# Substitutions in a minibinder against plasmid maintenance system killer protein

The target is a bacterial plasmid maintenance system killer protein.

Target sequence: MEMRFKDDVLERLESDARFDGGYPPQVVKKFRQRMQQIRAAQDERDLYQLHSLHCEKLKGDRSHQHSLRLNDQWRLIFELEGKGAAKVIAIVSIEDYH

Starting binder sequence: MSKKEKKEKLLKEFLKLFIKYKKLFLELKKKGKASKKFERQFKIAEREAKKGIQGKLDEEDLEGQIWVVKNQIKVLKKKLQ

Predicted starting complex, target first:
């Protein structure tokens, strides 16, 4: 999938191996693995089929957002932008999940 | 099946799929069809395969890598048809 970042910290977290963004090392490791998986996906349906990610649509005012699992405590938030061939996954945030 | 036995099974599956992926990627490269995107994805998977051999990938890591490599095999097979 084509990808963009809504947060420059997350873009740097993928691109700069020395940068941890203040996140725990295991979260950083999982974030980078998720970037690889997303870039290999053809669209969001591939991500929803990968059961270990527990992809879900958020509710209420956040219903335009999706989440996937980084580990038991942290999730990645993303949005889908555009249509058809112009569709892009927008990486929004890493959030504590409890 | 024990947790260790499942991890070993997943590692064997990942490495088997990676070998298949590598063959397809090299064929694509030989035909001049390997884009920068395909090369970058291959290089990442190659590093993960090395980590797997070193015992550095857990079960979840291996499941994720199997999924990535299966998707790439499908894409490369279509490009080579």
């Amino acid at each position: 999938m084509e990808m963009r970042f809504k947060d420059d910290v997350l873009e740097r977290l993928e691109s700069d191996a020395r940068f941890d963004g203040g996140y725990p090392p295991q979260v950083v490791k999982k974030f980078r693995q998720r970037m690889q998986q997303i870039r290999a996906a053809q669209d969001e349906r591939d991500l929803y089929q990968l059961h270990s990610l527990h992809c879900e649509k958020l509710k209420g005012d956040r219903s335009h957002q999706h989440s996937l699992r980084l580990n038991d405590q942290w999730r990645l938030i993303f949005e889908l932008e555009g249509k058809g061939a112009a569709k892009v996954i927008a990486i929004v945030s890493i959030e504590d999940y409890h | 099946m024990s947790k260790k036995e499942k991890k070993e099974k997943l590692l064997k599956e990942f490495l088997k799929l990676f070998i298949k992926y590598k063959k397809l990627f090299l064929e694509l490269k030989k035909k001049g069809k390997a884009s920068k995107k395909f090369e970058r994805q291959f290089k990442i998977a190659e590093r993960e395969a090395k980590k797997g051999i070193q015992g550095k990938l857990d079960e979840e890591d291996l499941e994720g890598q199997i999924w990535v490599v299966k998707n790439q095999i499908k894409v490369l097979k279509k490009k080579l048809q």

All structures here are computed, so every effect on binding is a prediction rather than a measurement.

## Ala45 to Thr and Lys51 to Phe

In the binder's second helix, Ala45 grazes target Gln36, while Lys51 has no lasting target contact. The variant outperforms the starting design in silico and becomes the parent, the design on which further substitutions are made. Thr45 hydrogen-bonds to target Gln36, and binder Glu48 gains a hydrogen bond to target Gln33. Phe51 finds no steady partner, so the threonine hydroxyl is the likelier contributor, though neither substitution is tested alone.

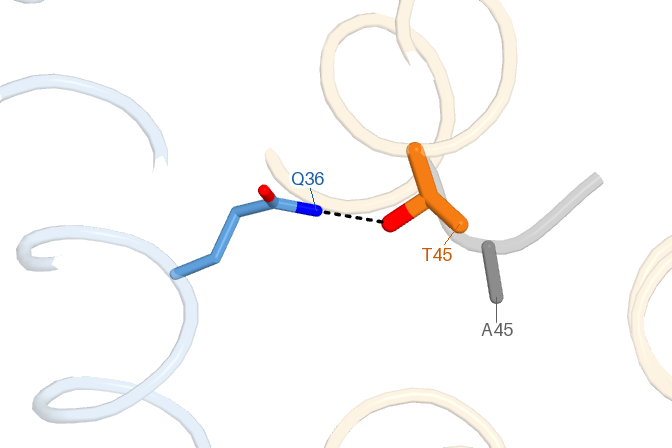
Ala45 to Thr beside target Gln36, with the old side chain gray, the new one orange and the target blue. Dashes in these pictures mark polar contacts in a single prediction; the text counts only contacts that most of the models share.

## Gln65 to Thr and Trp67 to Val

In the binder's third helix, Gln65 hydrogen-bonds to target Gln36, and Trp67 lies against target Gln37, Ala40, Ala41, Asp46 and Leu50. This variant comes out far behind in the prediction, and the parent stays. No reliable binding pose emerges, perhaps because the shorter side chains cannot reach the same partners.

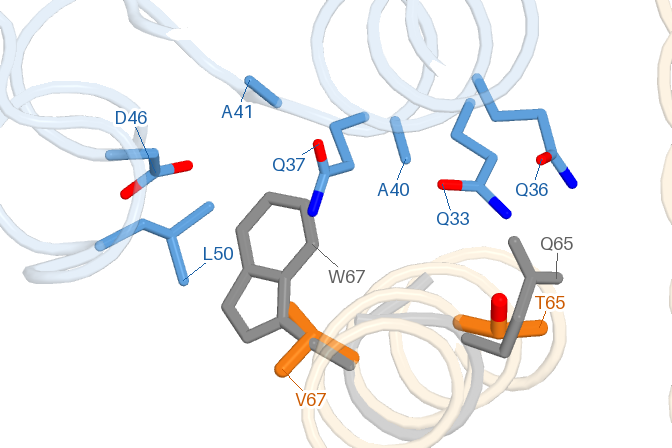
Gln65 to Thr and Trp67 to Val, laid onto the parent's pose near target Gln36, Gln37, Asp46 and Leu50.

## Lys56 to Tyr and Val68 to Asn

Binder loop residue Lys56 makes a backbone hydrogen bond to target Lys29, and Val68 in the third helix rests on target Gln36 and Gln37. The pair is predicted to weaken binding greatly and is dropped. The binder's placement becomes uncertain; polar asparagine may be a poor replacement for valine's nonpolar packing surface.

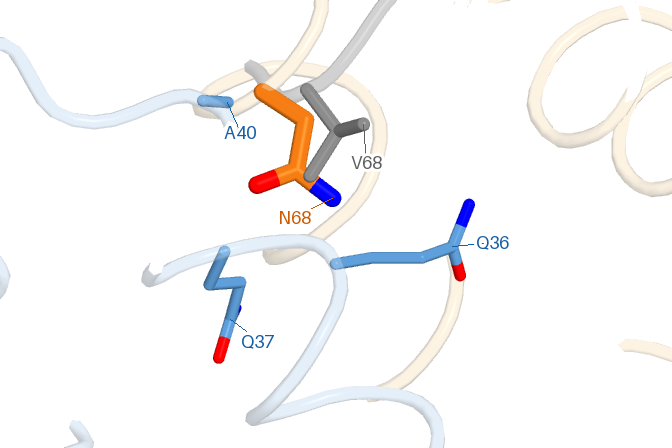
Val68 to Asn near target Gln36, Gln37 and Ala40.

## Thr45 to Asn and Trp67 to Leu

Binder Thr45 hydrogen-bonds to target Gln36, while Trp67 covers the patch around target Ala41 and Leu50. The variant underperforms badly in silico and is discarded. The pose shifts, Asn45 has no steady partner, and Leu67 packs only against target Asp46. Losing both the hydroxyl and the broad ring probably unseats the binder.

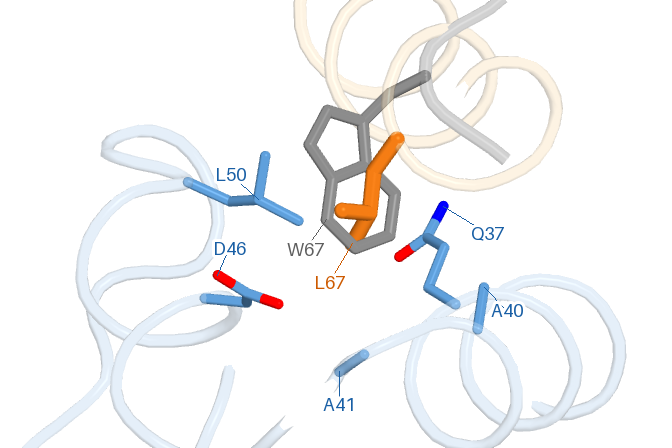
Trp67 to Leu among target Gln37, Ala40, Ala41, Asp46 and Leu50.

## Leu57 to Ile and Asn71 to Gly

Leu57, in the binder's loop, brushes target Lys29 and Gln33, and Asn71, in its third helix, just reaches target Ala40. The prediction puts this variant far behind the parent, which is retained. There is no dependable pose. Such light contacts explain little, although glycine may destabilize the helix.

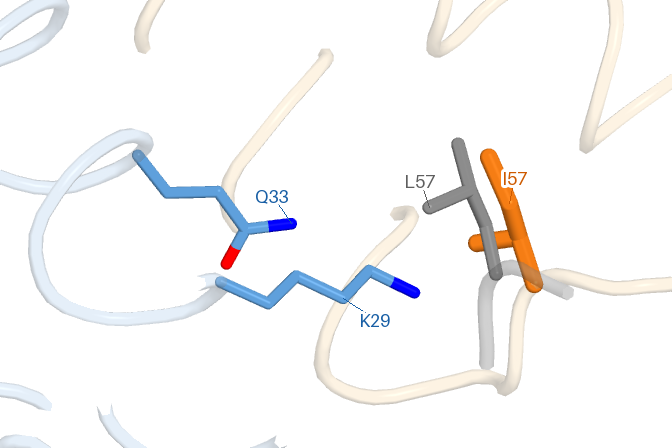
Leu57 to Ile beside target Lys29 and Gln33.

## Leu57 to Gly and Asp61 to Glu

Binder Leu57 lightly touches target Lys29 and Gln33, while Asp61 in the third helix forms salt bridges with target Lys29 and Lys30. Predicted binding weakens sharply, and neither substitution is kept. Gly57 loses contact, Glu61 bridges to target Lys29 but not Lys30, and binder Glu48 loses its hydrogen bond to target Gln33. A more flexible loop may disturb these neighboring interactions.

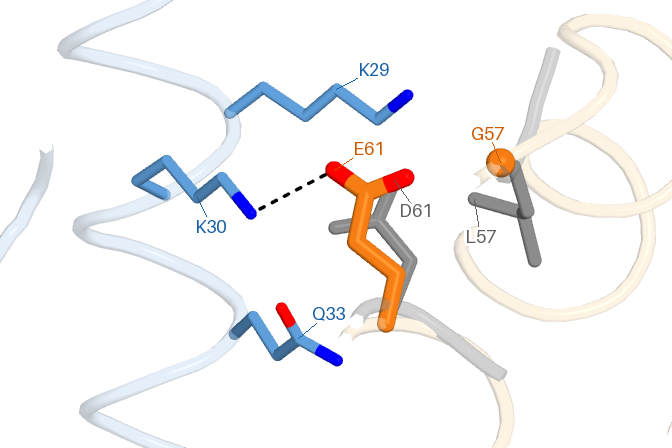
Leu57 to Gly and Asp61 to Glu near target Lys29, Lys30 and Gln33.

## Glu60 to Ile and Asn71 to Asp

Glu60, in the binder's third helix, forms salt bridges with target Lys30 and Arg69 and leans on target Ser52; Asn71 grazes target Ala40. The variant falls far behind in the prediction and is set aside. Its pose is unresolved, plausibly because isoleucine cannot pair with the target's positive charges.

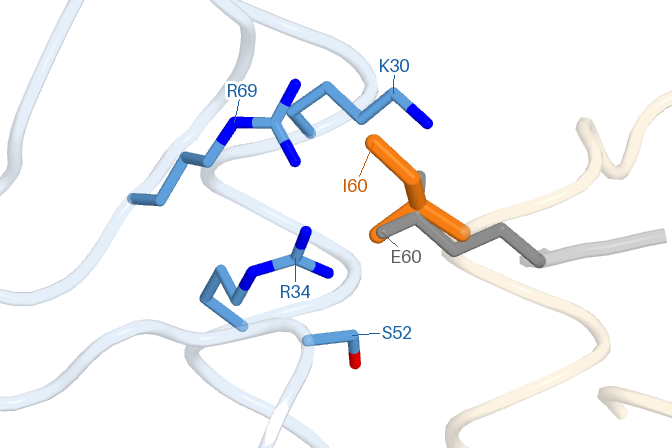
Glu60 to Ile near target Lys30, Arg34, Ser52 and Arg69.

## Lys3 to Glu and Arg47 to Glu

Lys3, in the binder's first helix, has no steady target partner, and Arg47, in the second, sits near the like charge of target Arg32. The variant greatly underperforms in silico, so the parent stands. No trustworthy pose appears. The contacts do not explain this, since glutamate might be expected to relieve the repulsion.

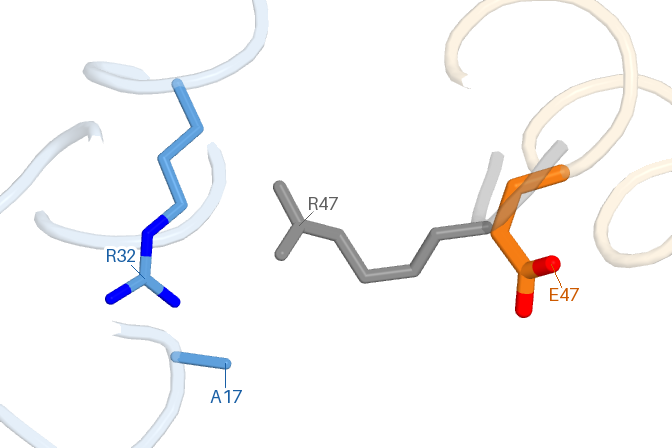
Arg47 to Glu near target Ala17 and Arg32.

## Lys20 to Glu and Asp61 to Glu

Lys20, in the binder's first helix, makes no lasting target contact, whereas Asp61 pairs with target Lys29 and Lys30. The variant comes out about level in the prediction, and the parent is kept. Glu20 remains unengaged, while Glu61 preserves the salt bridges and hydrogen-bonds to target Gln33. Either acid seems acceptable here, which points toward Gly57 in the earlier loss.

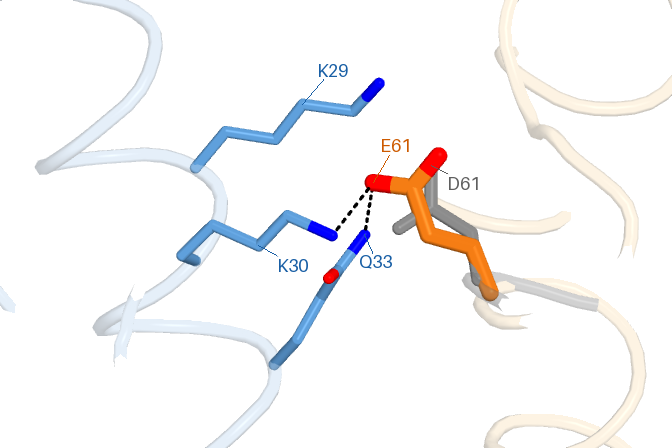
Asp61 to Glu beside target Lys29, Lys30 and Gln33.

## Arg47 to Val and Glu60 to Arg

Binder Arg47 lies near target Arg32, and binder Glu60 pairs with target Lys30 and Arg69. These substitutions are predicted to weaken binding severely and are dropped. The binder cannot be placed with confidence; its Arg60 would probably be repelled by the site that attracts glutamate.

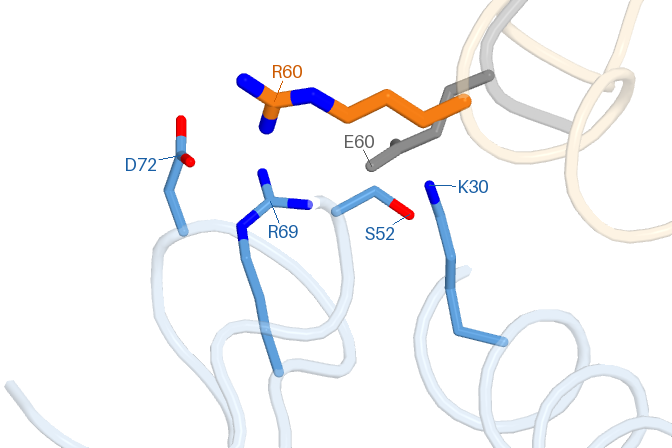
Glu60 to Arg near target Lys30, Ser52, Arg69 and Asp72.

## Glu48 to Asp and Asp61 to Glu

Glu48, in the binder's second helix, touches and hydrogen-bonds to target Gln33, while Asp61 pairs with target Lys29 and Lys30. The variant trails far behind in silico and is not kept. Glu61 maintains the salt bridges, but Asp48 bonds to target Gln36 instead. Since Glu61 is tolerated alongside Glu20, the shorter reach of Asp48 is the likelier cause.

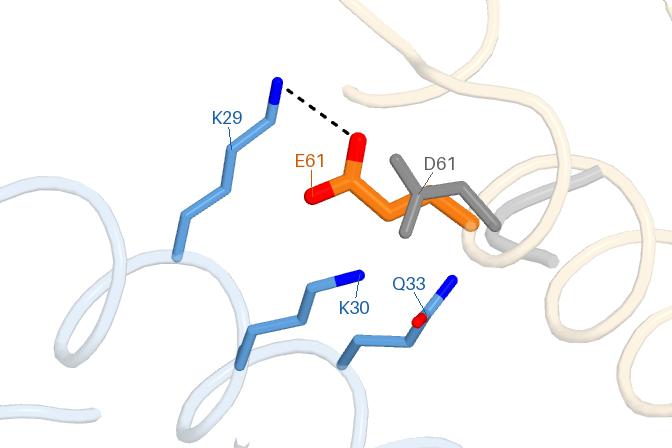
Asp61 to Glu with target Lys29, Lys30 and Gln33.

## Glu60 to Lys and Gly64 to Gln

Binder Glu60 bridges target Lys30 and Arg69, and Gly64, a helical turn away, skims target Gln37. The variant underperforms heavily in silico, leaving the parent in place. Gln64 hydrogen-bonds to target Arg34 and packs against target Gln37, but Lys60 faces the positive target Arg69. The charge reversal probably outweighs the added contacts.

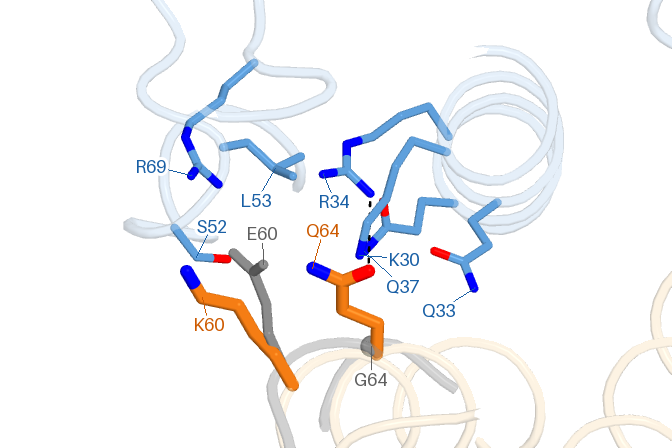
Glu60 to Lys and Gly64 to Gln near target Lys30, Arg34, Gln37 and Arg69.

## Arg47 to Glu and Gln65 to Ile

Binder Arg47 neighbors target Arg32, and binder Gln65 hydrogen-bonds to target Gln36. Predicted binding is much weaker, and the variant is discarded. No convincing pose forms. Isoleucine cannot supply the hydrogen bond, but every variant replacing Arg47 also fares poorly, so either substitution could be responsible.

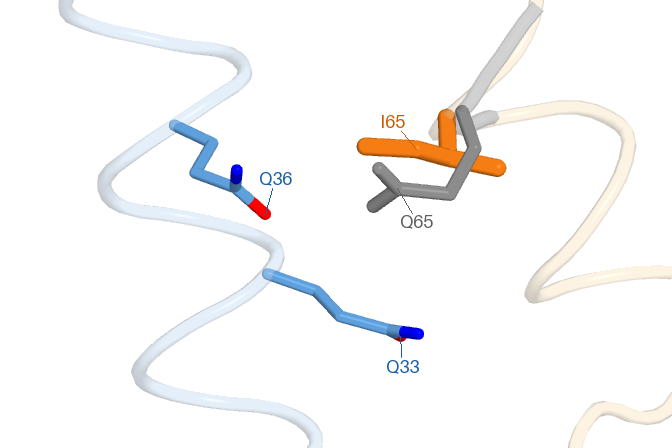
Gln65 to Ile beside target Gln33 and Gln36.

## Lys37 to Met and Asp61 to Gln

Both binder residues form salt bridges: Lys37, in the second helix, with target Glu2, and Asp61 with target Lys29 and Lys30. The variant comes out far behind in the prediction and is dropped. Met37 hardly reaches Glu2, Gln61 hydrogen-bonds to Lys29, and binder Thr45, Glu48 and Lys56 lose their hydrogen bonds. Removing the charges may loosen the wider polar network.

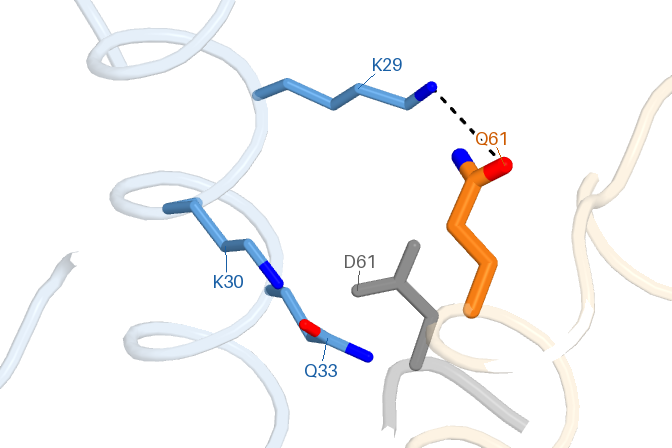
Asp61 to Gln near target Lys29, Lys30 and Gln33.

## Leu10 to Ala and Gln41 to Leu

Leu10, in the binder's first helix, has no steady target contact, and Gln41, in the second, only brushes target Arg39. The variant comes out ahead in the prediction and becomes the parent. Ala10 remains unengaged, while Leu41 settles against target Gln36, Arg39 and Ala40. Leucine probably suits the alanine methyl group and the hydrocarbon stems of the polar residues, though Ala10 may contribute indirectly.

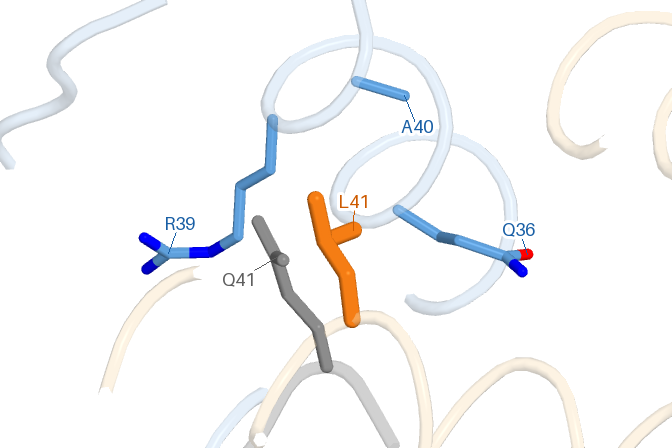
Gln41 to Leu beside target Gln36, Arg39 and Ala40.

## Lys37 to Gln and Thr45 to Ser

In the new parent, Lys37 lightly touches target Glu2 and Arg39, and Thr45 hydrogen-bonds to target Gln36. The pair is predicted to weaken binding greatly and is not carried forward. Ser45 keeps that bond, yet binder Glu48 and Lys56 lose theirs. Threonine's methyl group may help hold the local geometry, but Gln37, which grazes target Met1 and Arg39, could also matter.

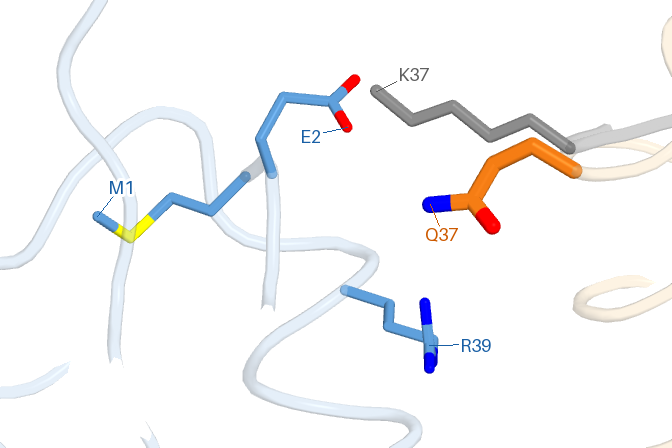
Lys37 to Gln near target Met1, Glu2 and Arg39.

## Gln54 to Asn and Trp67 to Ile

Gln54, in the binder's second helix, lacks a steady partner, while Trp67 spans target Gln37, Ala41, Asp46 and Leu50. The variant underperforms by a wide margin in silico, and the parent stays. Asn54 gains no contact, and Ile67 packs only against target Leu50. As with valine and leucine, a smaller side chain seems unable to replace the indole ring.

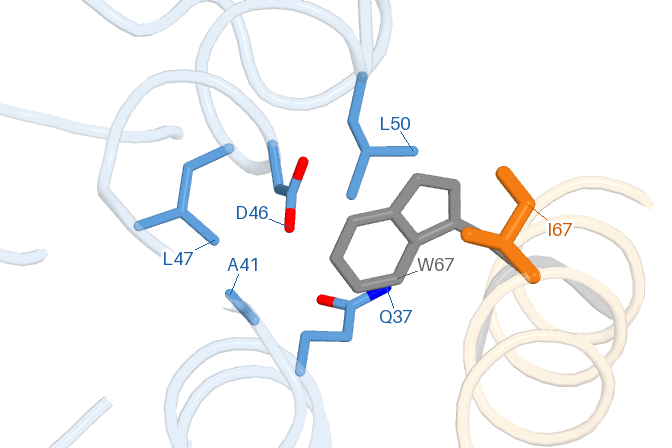
Trp67 to Ile among target Gln37, Ala41, Asp46, Leu47 and Leu50.

## Arg40 to Tyr and Asn71 to Ile

Arg40, in the binder's second helix, presses against the similarly charged target Arg39, and Asn71 skims target Ala40 and Asp46. The pair is predicted to strengthen binding and is kept. Tyr40 still lies against Arg39 and hydrogen-bonds to target Glu14, while Ile71 packs against target Asp46. Binder Trp67, Gln72 and Val75 gain contacts with target Leu47, the Ala40 backbone and Gln42, respectively. Relieved repulsion and closer packing may both help.

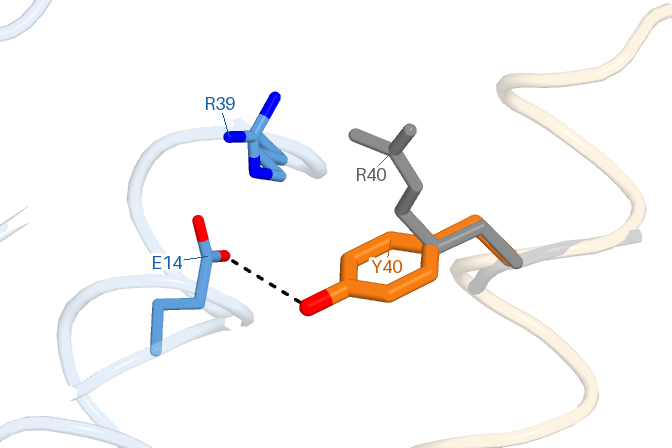
Arg40 to Tyr beside target Glu14 and Arg39.

## The resulting design

The best design carries Ala45 to Thr, Lys51 to Phe, Leu10 to Ala, Gln41 to Leu, Arg40 to Tyr and Asn71 to Ile. It far outperforms the starting design in silico, with a confidently modeled interface.

Final binder sequence: MSKKEKKEKALKEFLKLFIKYKKLFLELKKKGKASKKFEYLFKITEREAKFGIQGKLDEEDLEGQIWVVKIQIKVLKKKLQ

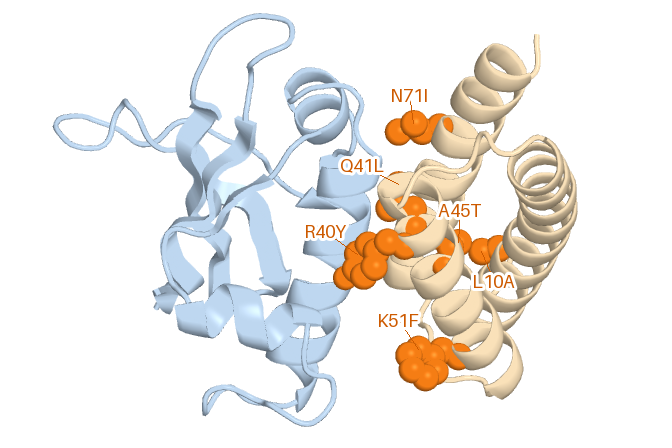
The final complex, with the target pale blue, the binder pale orange and side chains that differ from the start as orange spheres.

The predictions favor acidic binder residues facing target Lys29, Lys30 and Arg69: glutamate at 60, and aspartate or glutamate at 61. They favor tryptophan at binder position 67, supported by nonpolar Leu41, Ile44, Val68 and Ile71, and tyrosine at 40 beside target Arg39. Binder Thr45, Glu48 and Gln65 supply hydrogen bonds to target Gln33 and Gln36.

Because the substitutions come in pairs, individual effects remain inferences. With that caution, the predictions argue against shrinking binder Trp67, removing the negative charge at 60 or 61, shortening Glu48, replacing Thr45, Arg47 or Gln65, making Val68 polar, or placing glycine at 57 or 71.